# Designing a minibinder for an Actinomycetes immunity 8 family protein

Target, an immunity 8 family protein from Actinomycetes: MRAVLRSAHSSDVDLDTYEPEDPTDDGVWVSLMVGPADGPGEESFDVLVCTPLWLRRVVTEQGPRVGRHHLIVEPLDLGVAVDFLRNQINSVEGPDWPTVGEKIARLGYWEFEDYRPRP

Starting minibinder: SKLRSRYKHNLPKKAEEVVDEFVEEHPDLTYEEAKEAKNKLRAVKNEKIEELEEEEPKNDEELLELFKKLKKEQLEKQDKTKKELVKEFEKRR

Co-folded model of the target and the binder:
Amino acid sequence: MRAVLRSAHSSDVDLDTYEPEDPTDDGVWVSLMVGPADGPGEESFDVLVCTPLWLRRVVTEQGPRVGRHHLIVEPLDLGVAVDFLRNQINSVEGPDWPTVGEKIARLGYWEFEDYRPRP
Amino acid sequence: SKLRSRYKHNLPKKAEEVVDEFVEEHPDLTYEEAKEAKNKLRAVKNEKIEELEEEEPKNDEELLELFKKLKKEQLEKQDKTKKELVKEFEKRR
């Protein structure tokens, strides 16, 4: 089973037209809709695409931050970021969807990440 | 870059707003119920993306009208699907 990025969007901006005021100091949440290449369905994986200066400012203002599911870029170019994520996602394989989803969860927050039982 | 591409990206954005709203409104969903609901609501959007890709509007004005129609149909069908899901989940319990 191979993963494919089906679409990407942001609740905050339009990925196709967004131009950051300062492309070295920005952070944008991107939702990635990912499904099996040879079957129906898709699930959401969210990534914060951000710059080092944006991170410095946020940490300075708000304190420590857990850096899970961040994609750090310089400068912020959402098209380039999504292309990078597509390449990473489209290379993911596994025996079943939960295994594939766990691997993609290394890149982005999986919508079902917290539903799984713990030993 | 293309206007059609912008509209195609807007449909998933709107669909996910509906998905998020449904999950927030029903905090008692099991994992399997949440997975089924999300799959069914997303399938509605996928149907509309296919229609957008298959149609050949003659100009940007016709493309805009096609997009408005599909977005409306998506919202209406997702709303109907939400009601059917609630009814089905209640019947199973």
């Amino acid at each position: 089973m191979r993963a494919v990025l089906r679409s990407a969007h942001s609740s905050d901006v339009d990925l196709d037209t967004y131009e950051p005021e300062d492309p070295t100091d920005d952070g944008v949440w991107v939702s990635l809709m990912v499904g099996p290449a040879d079957g129906p369905g898709e699930e959401s994986f969210d990534v914060l695409v951000c710059t080092p200066l944006w991170l410095r400012r946020v940490v300075t203002e708000q304190g420590p931050r857990v850096g899970r599911h961040h994609l750090i870029v310089e400068p912020l170019d959402l098209g380039v970021a999504v292309d990078f994520l597509r390449n990473q996602i489209n290379s993911v394989e596994g025996p079943d969807w939960p295994t594939v989803g766990e691997k993609i969860a290394r890149l982005g927050y999986w919508e079902f990440e917290d539903y799984r039982p713990r030993p | 870059s293309k206007l059609r591409s912008r509209y195609k990206h807007n449909l998933p954005k709107k669909a996910e707003e509906v998905v998020d709203e449904f999950v927030e409104e029903h905090p008692d969903l099991t994992y399997e119920e949440a997975k089924e609901a999300k799959n069914k609501l997303r399938a509605v959007k996928n149907e509309k993306i296919e229609e957008l890709e298959e149609e050949e509007p003659k100009n940007d004005e016709e493309l805009l009208e096609l997009f408005k129609k599909l977005k409306k149909e998506q919202l209406e069908k997702q709303d109907k699907t939400k009601k059917e899901l609630v009814k089905e989940f209640e019947k199973r319990r």

Every structure and outcome here is predicted, and none rests on a binding measurement.

## The middle of the binder's helix 2

What does p.Lys35Leu do to the starting binder, our first baseline?

Prediction: The mutant scores below the baseline and is dropped. Leucine packs against the target's Phe112 as lysine did, so keeping that contact is not enough. The missing positive charge may matter on this acidic target.

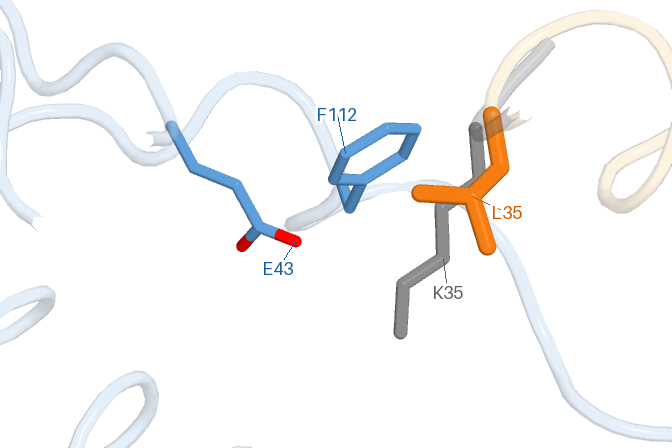
p.Lys35Leu near target Glu43 and Phe112, with the old side chain gray, the new one orange and target residues blue. Only one of the repeated predictions is pictured each time, with dashes for its possible hydrogen bonds; the description keeps to bonds found in a majority of the models.

And what about p.Lys35Arg?

Prediction: This one comes out ahead, making it the new baseline. Arginine keeps the Phe112 contact and also packs against target Glu43, forming a salt bridge that plausibly explains the gain. Helix 1 adjusts too: binder Lys2 and Ser5 pick up contacts while Arg6 and Lys13 lose some.

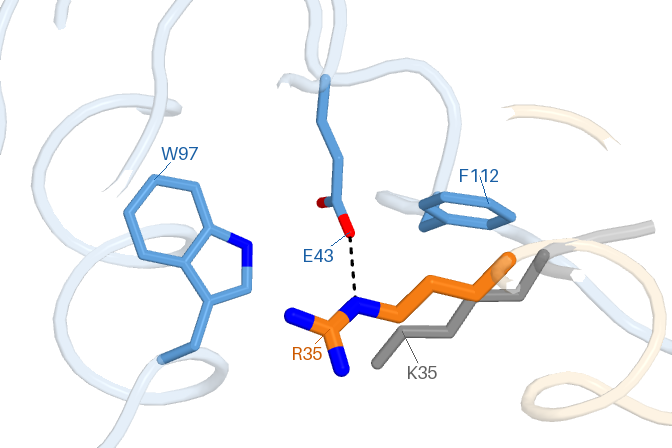
p.Lys35Arg with target Glu43, Trp97 and Phe112.

Two turns along, how does p.Arg42Gln fare?

Prediction: It falls far behind and is discarded. Arginine packed against target Met33 and Glu42, hydrogen-bonded to the Glu42 backbone and formed a salt bridge with Glu111. With shorter, neutral glutamine, the binder cannot be placed confidently, which suggests that this arginine anchors the complex.

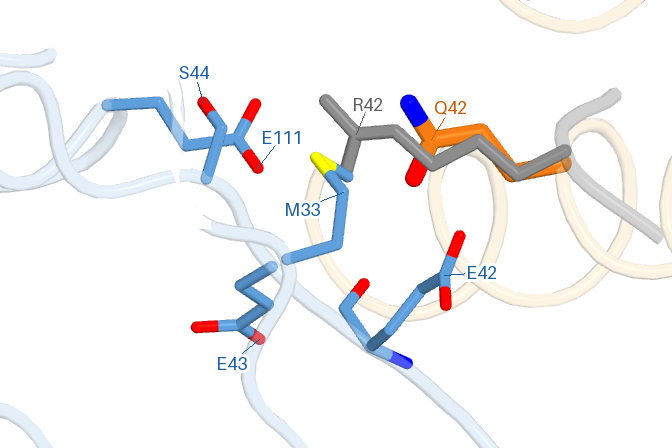
p.Arg42Gln with target Met33, Glu42 and Glu111.

## The binder's loop and its flanking helices

What happens with p.Pro12Ile + p.Asp28His, in helix 1 and the loop after it?

Prediction: The pair scores above the baseline, and both mutations are carried forward. Ile12 packs on target His9 as proline did, and may suit a helix better. Asp28 only grazed the target's tail, whereas His28 makes a backbone-to-backbone hydrogen bond with Arg118. Either mutation could be responsible.

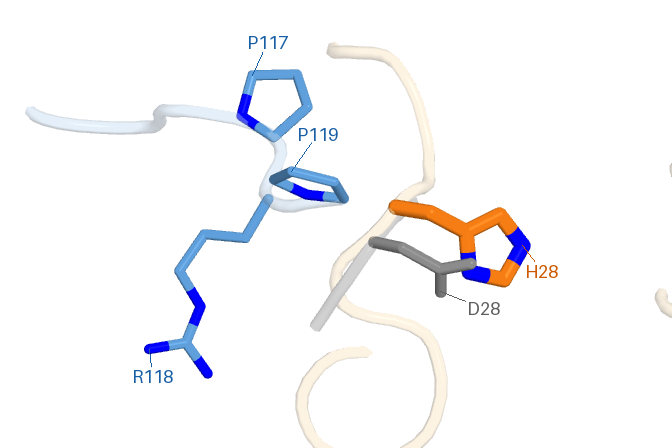
p.Asp28His beside target Pro117, Arg118 and Pro119.

Back in helix 2, where does p.Arg42Met + p.Lys45Arg land?

Prediction: Far below the baseline, so neither is kept. No reliable binding arrangement emerges to replace the contacts of Arg42 or the salt bridge from Lys45 to target Glu42. Losing Arg42 is the likelier cause, given the glutamine result, although Arg45 may contribute.

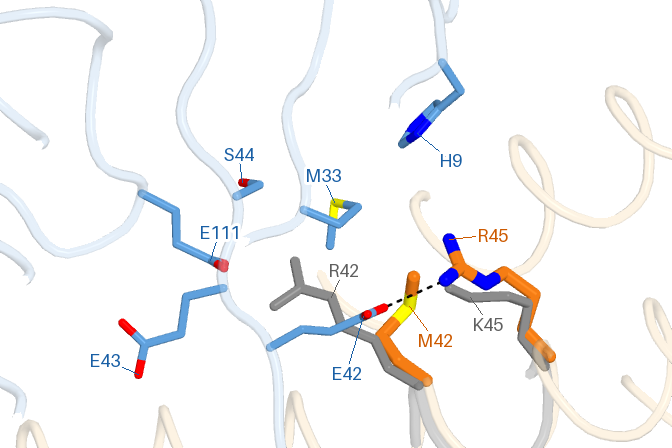
p.Arg42Met + p.Lys45Arg with target Met33, Glu42 and Glu111.

What do you expect from p.His26Asn in the loop?

Prediction: It comes out about level, and His26 stays. Neither side chain makes lasting contact with the target, so there seems little to gain or lose.

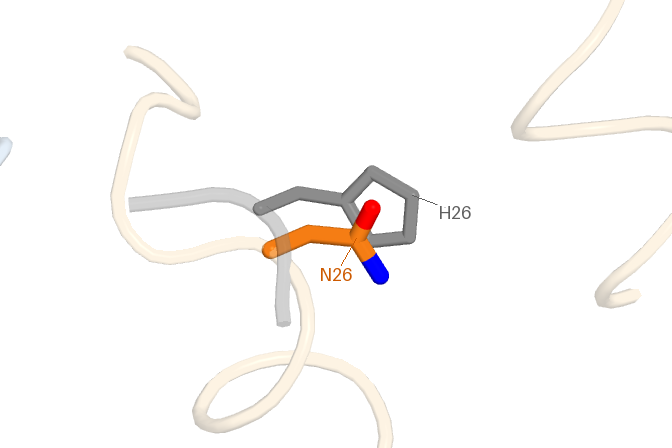
p.His26Asn, with no target residue close enough to draw.

How does an aromatic ring do in helix 2, with p.Arg35Trp?

Prediction: The mutant comes out behind and is set aside. In the baseline, Arg35 packs on target Glu43, Trp97 and Phe112. Tryptophan still meets Glu43 and Phe112, and both it and binder Tyr31 hydrogen-bond to Glu43. Those bonds apparently cannot repay the lost salt bridge and Trp97 contact.

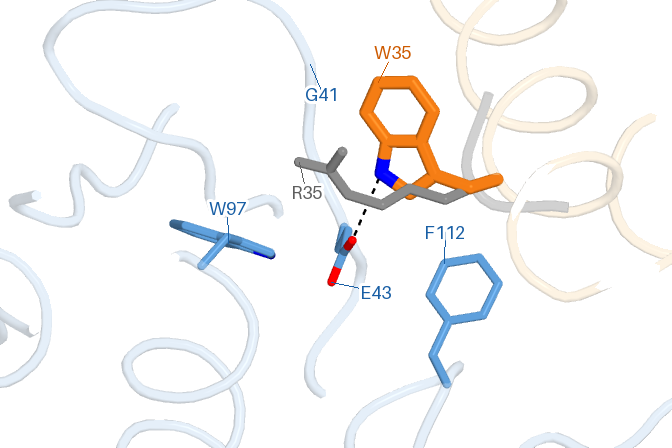
p.Arg35Trp with target Glu43, Trp97 and Phe112.

What follows from one mutation in each helix, p.His9Asn + p.Ala34Arg?

Prediction: The pair scores far below the baseline and is rejected. Binder His9 had only faint contacts, and Asn9 gains a hydrogen bond to target Asp16. But Ala34 packed on target Tyr115, while Arg34 finds no stable partner. The binder shifts, losing the contacts of its Lys2 and Ser5 and gaining others at Lys13 and Glu16. Arginine may be too bulky here, though neither mutation is tested alone.

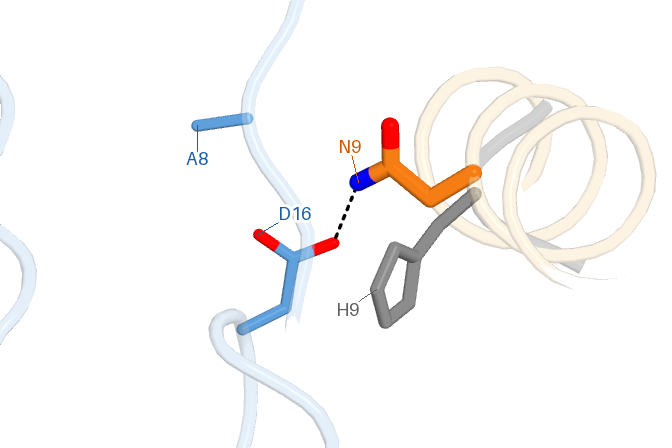
p.His9Asn near target Ala8 and Asp16, with the old binder laid onto the new pose.

## Along the binder's helix 1

What is the effect of p.Lys13Glu + p.Val23Ala?

Prediction: The score hardly moves, and the baseline stands. Position 13 gives up a hydrogen bond to the backbone of target Ser11, and position 23 loses a glancing contact with Tyr115. Binder Tyr31 gains packing on target Pro98. The losses are presumably minor or offset.

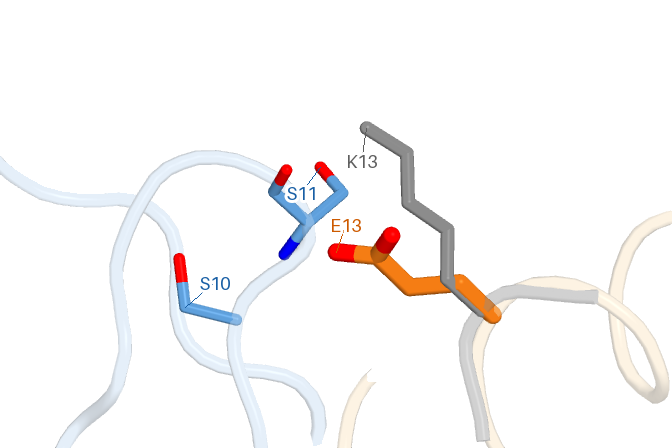
p.Lys13Glu beside target Ser10 and Ser11.

How about a charge reversal at the end of the helix, p.Glu25Lys?

Prediction: The result is roughly a tie, so Glu25 remains. Neither residue engages the target steadily, suggesting that positive charge offers little without a partner in reach.

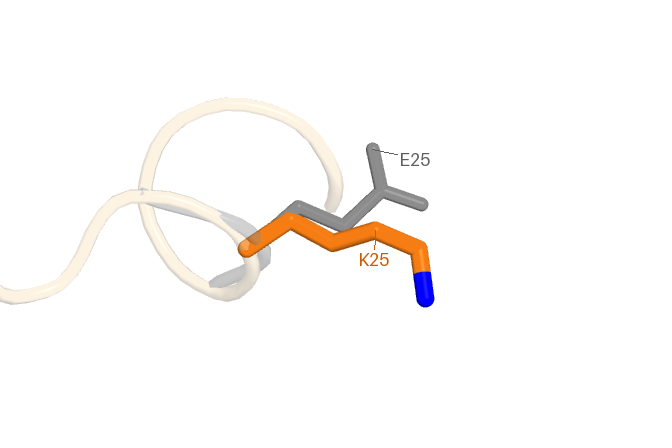
p.Glu25Lys, with no target residue near enough to show.

Where would you place p.Lys13His + p.Glu16Asp?

Prediction: It lands behind the baseline and is not kept. His13 packs on target Ser11 in place of lysine's hydrogen bond. Asp16 hydrogen-bonds to target His9, which glutamate only brushed, and binder Lys2 leaves target Thr17. These exchanges do not clearly explain the drop, especially as the Ser11 bond was lost earlier without evident cost.

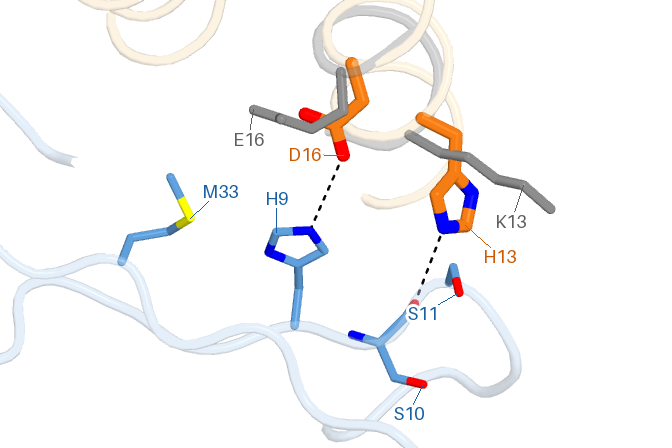
p.Lys13His + p.Glu16Asp with target His9, Ser10, Ser11 and Met33.

What if p.Ile12Val + p.Glu25Lys are made together?

Prediction: The mutant scores about the same and is not adopted. Valine preserves the packing on target His9, and Lys25 again finds no regular partner. Isoleucine's extra carbon appears dispensable.

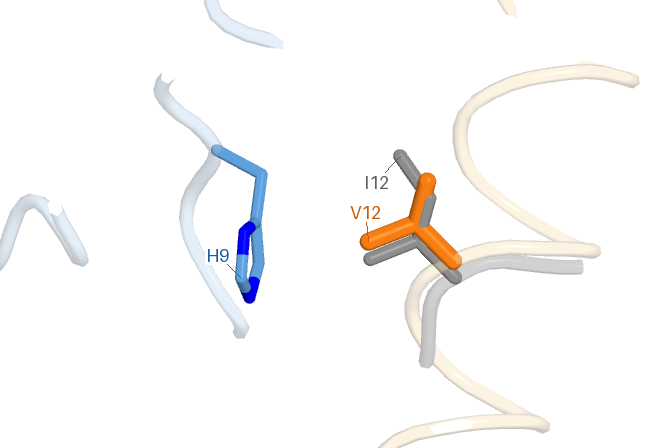
p.Ile12Val against target His9.

## Outer positions and the face around target Glu42

Farther down helix 2, what does p.Leu52Phe do?

Prediction: It comes out ahead and becomes the baseline. The contacts do not explain why, since neither residue touches the target consistently. Binder Ser5 even loses its hydrogen bond to target Asp16, while binder Glu16 and Asp20 now lie near the like charges of target Glu42 and Glu111. An effect on the binder's own fold is one possibility.

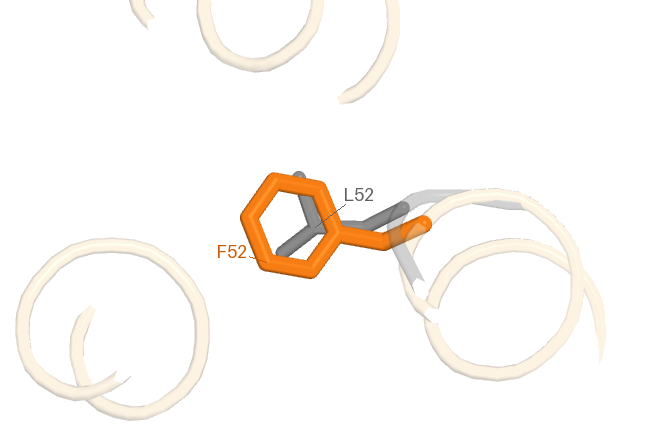
p.Leu52Phe, with no target residue within drawing range.

How does shortening an acid in helix 1, p.Glu24Asp, turn out?

Prediction: There is little difference, and Glu24 is retained. Neither acid holds a target contact. Binder Ala34 loses its packing on target Phe112, apparently at little cost.

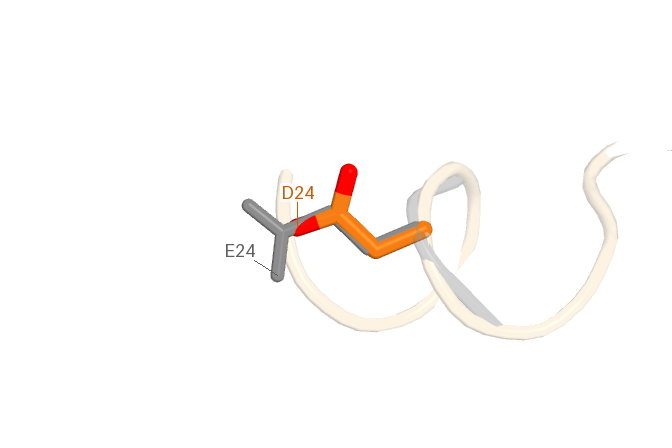
p.Glu24Asp, with no nearby target residue to draw.

What comes of p.Glu16Gln + p.Asn46His, in helices 1 and 2?

Prediction: The pair falls far behind and is discarded. Gln16 removes the like-charge pairing with target Glu42 and packs on target His9. His46 keeps asparagine's hydrogen bond to Glu42 and adds packing. Binder Ala34 loses target Phe112, but that was tolerated in the previous mutant, so the contacts leave this large drop unexplained.

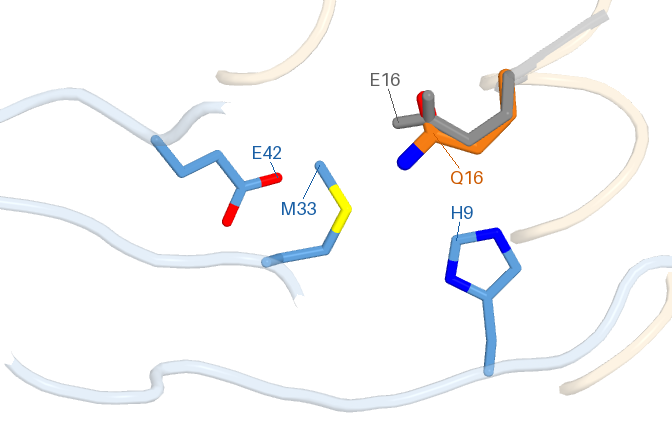
p.Glu16Gln with target His9, Met33 and Glu42.

And at the same positions, p.Glu16Leu + p.Asn46Arg?

Prediction: This also scores far below the baseline, which stays. Leu16 packs on target His9, Arg46 forms a salt bridge with target Glu42, and binder Asp20 moves away from target Glu111. All of that looks helpful, though Ala34 again loses Phe112. Perhaps Glu16 or the compact Asn46 matters in a way contacts miss, but these pairs cannot tell us which.

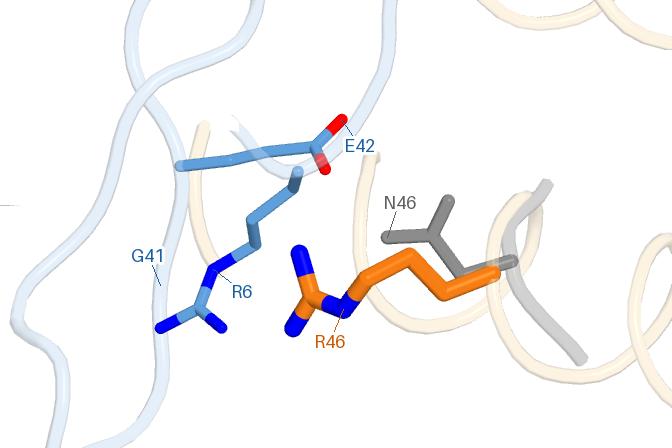
p.Asn46Arg with target Arg6, Gly41 and Glu42.

How does a different ring fare, with p.Arg35Tyr?

Prediction: Tyrosine comes out behind, so arginine stays. The ring packs on target Glu43 and Phe112 but lacks the salt bridge and the Trp97 contact. Taken with leucine and tryptophan, this suggests that the site prefers a long, positive side chain.

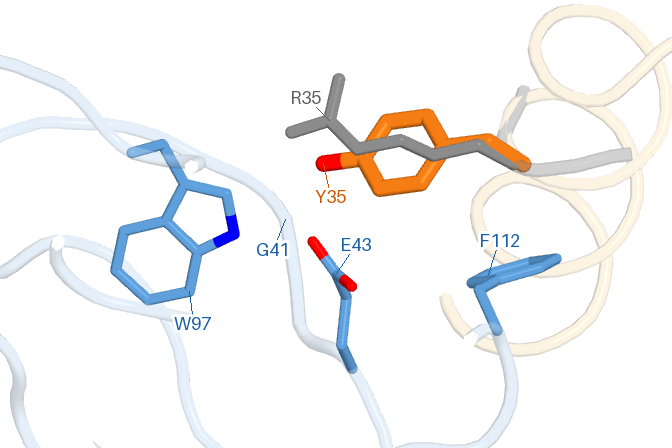
p.Arg35Tyr with target Glu43, Trp97 and Phe112.

What does p.Lys45Met do in helix 2?

Prediction: It scores below the baseline and is dropped. Lysine's salt bridge to target Glu42 gives way to a faint touch, and binder Ala34 loses target Phe112. Although the like-charge pairings of binder Glu16 and Asp20 disappear, the lost bridge probably counts for more.

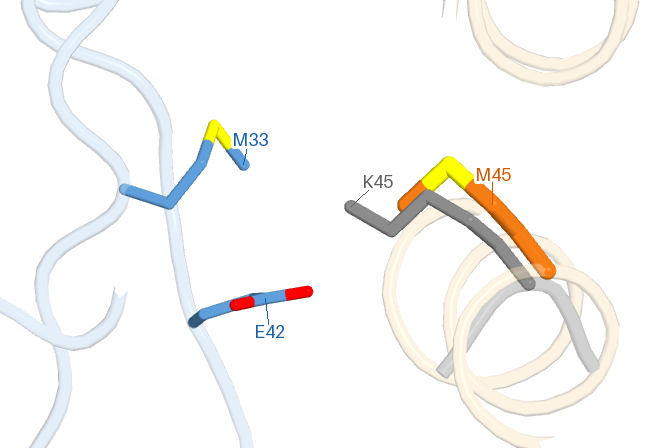
p.Lys45Met near target Met33 and Glu42.

In the loop, what about p.His28Tyr + p.Thr30Ile?

Prediction: The two designs finish about even, and the baseline is unchanged. In both, position 28 only skims target Pro117 and Arg118, and position 30 skims Tyr115 and Pro117. Such marginal contacts probably give the side chains little influence.

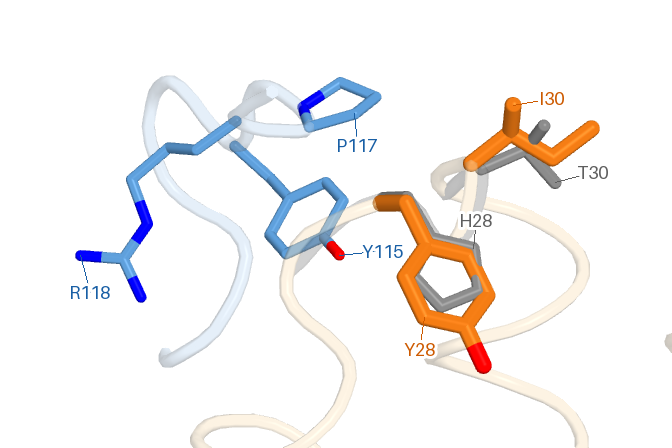
p.His28Tyr + p.Thr30Ile with target Tyr115, Pro117 and Arg118.

## The whole interface

The best design carries p.Pro12Ile + p.Asp28His + p.Lys35Arg + p.Leu52Phe. It comes out far ahead of the start in the prediction, with a confidently modelled interface.

Final minibinder: SKLRSRYKHNLIKKAEEVVDEFVEEHPHLTYEEAREAKNKLRAVKNEKIEEFEEEEPKNDEELLELFKKLKKEQLEKQDKTKKELVKEFEKRR

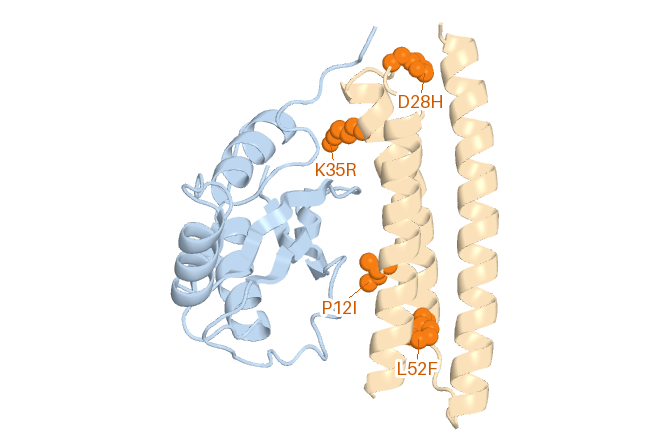
The final complex, with the target pale blue, the binder pale orange and the side chains that differ from the start as orange spheres.

So what does this target want? Above all, the predictions favor long, positive side chains along the binder's helix 2, facing the target's glutamates. Arg35 pairs with Glu43 while packing on Trp97 and Phe112, Arg42 pairs with Glu111 while packing on Met33, and Lys45 pairs with Glu42. Every neutral replacement tried at these positions scores lower. Binder Lys38, never varied, also pairs with Glu111.

Beside these, the models place the binder's aromatic Tyr31 and small Ala34 against target Phe112 and Tyr115, with binder Asn39 and Asn46 hydrogen-bonding to target Glu42. The loop holds target Tyr115 and Arg118 through the backbone of Leu29 and Pro27. In helix 1, isoleucine or valine at position 12 suits target His9. Phe52 is favored for unclear reasons, while the mutations tried at binder positions 24 to 26 make little difference.

The predictions argue against trading the salt bridges for hydrophobic bulk. They also urge caution about enlarging binder Ala34 or replacing its Glu16 and Asn46, although that evidence comes only from paired mutations.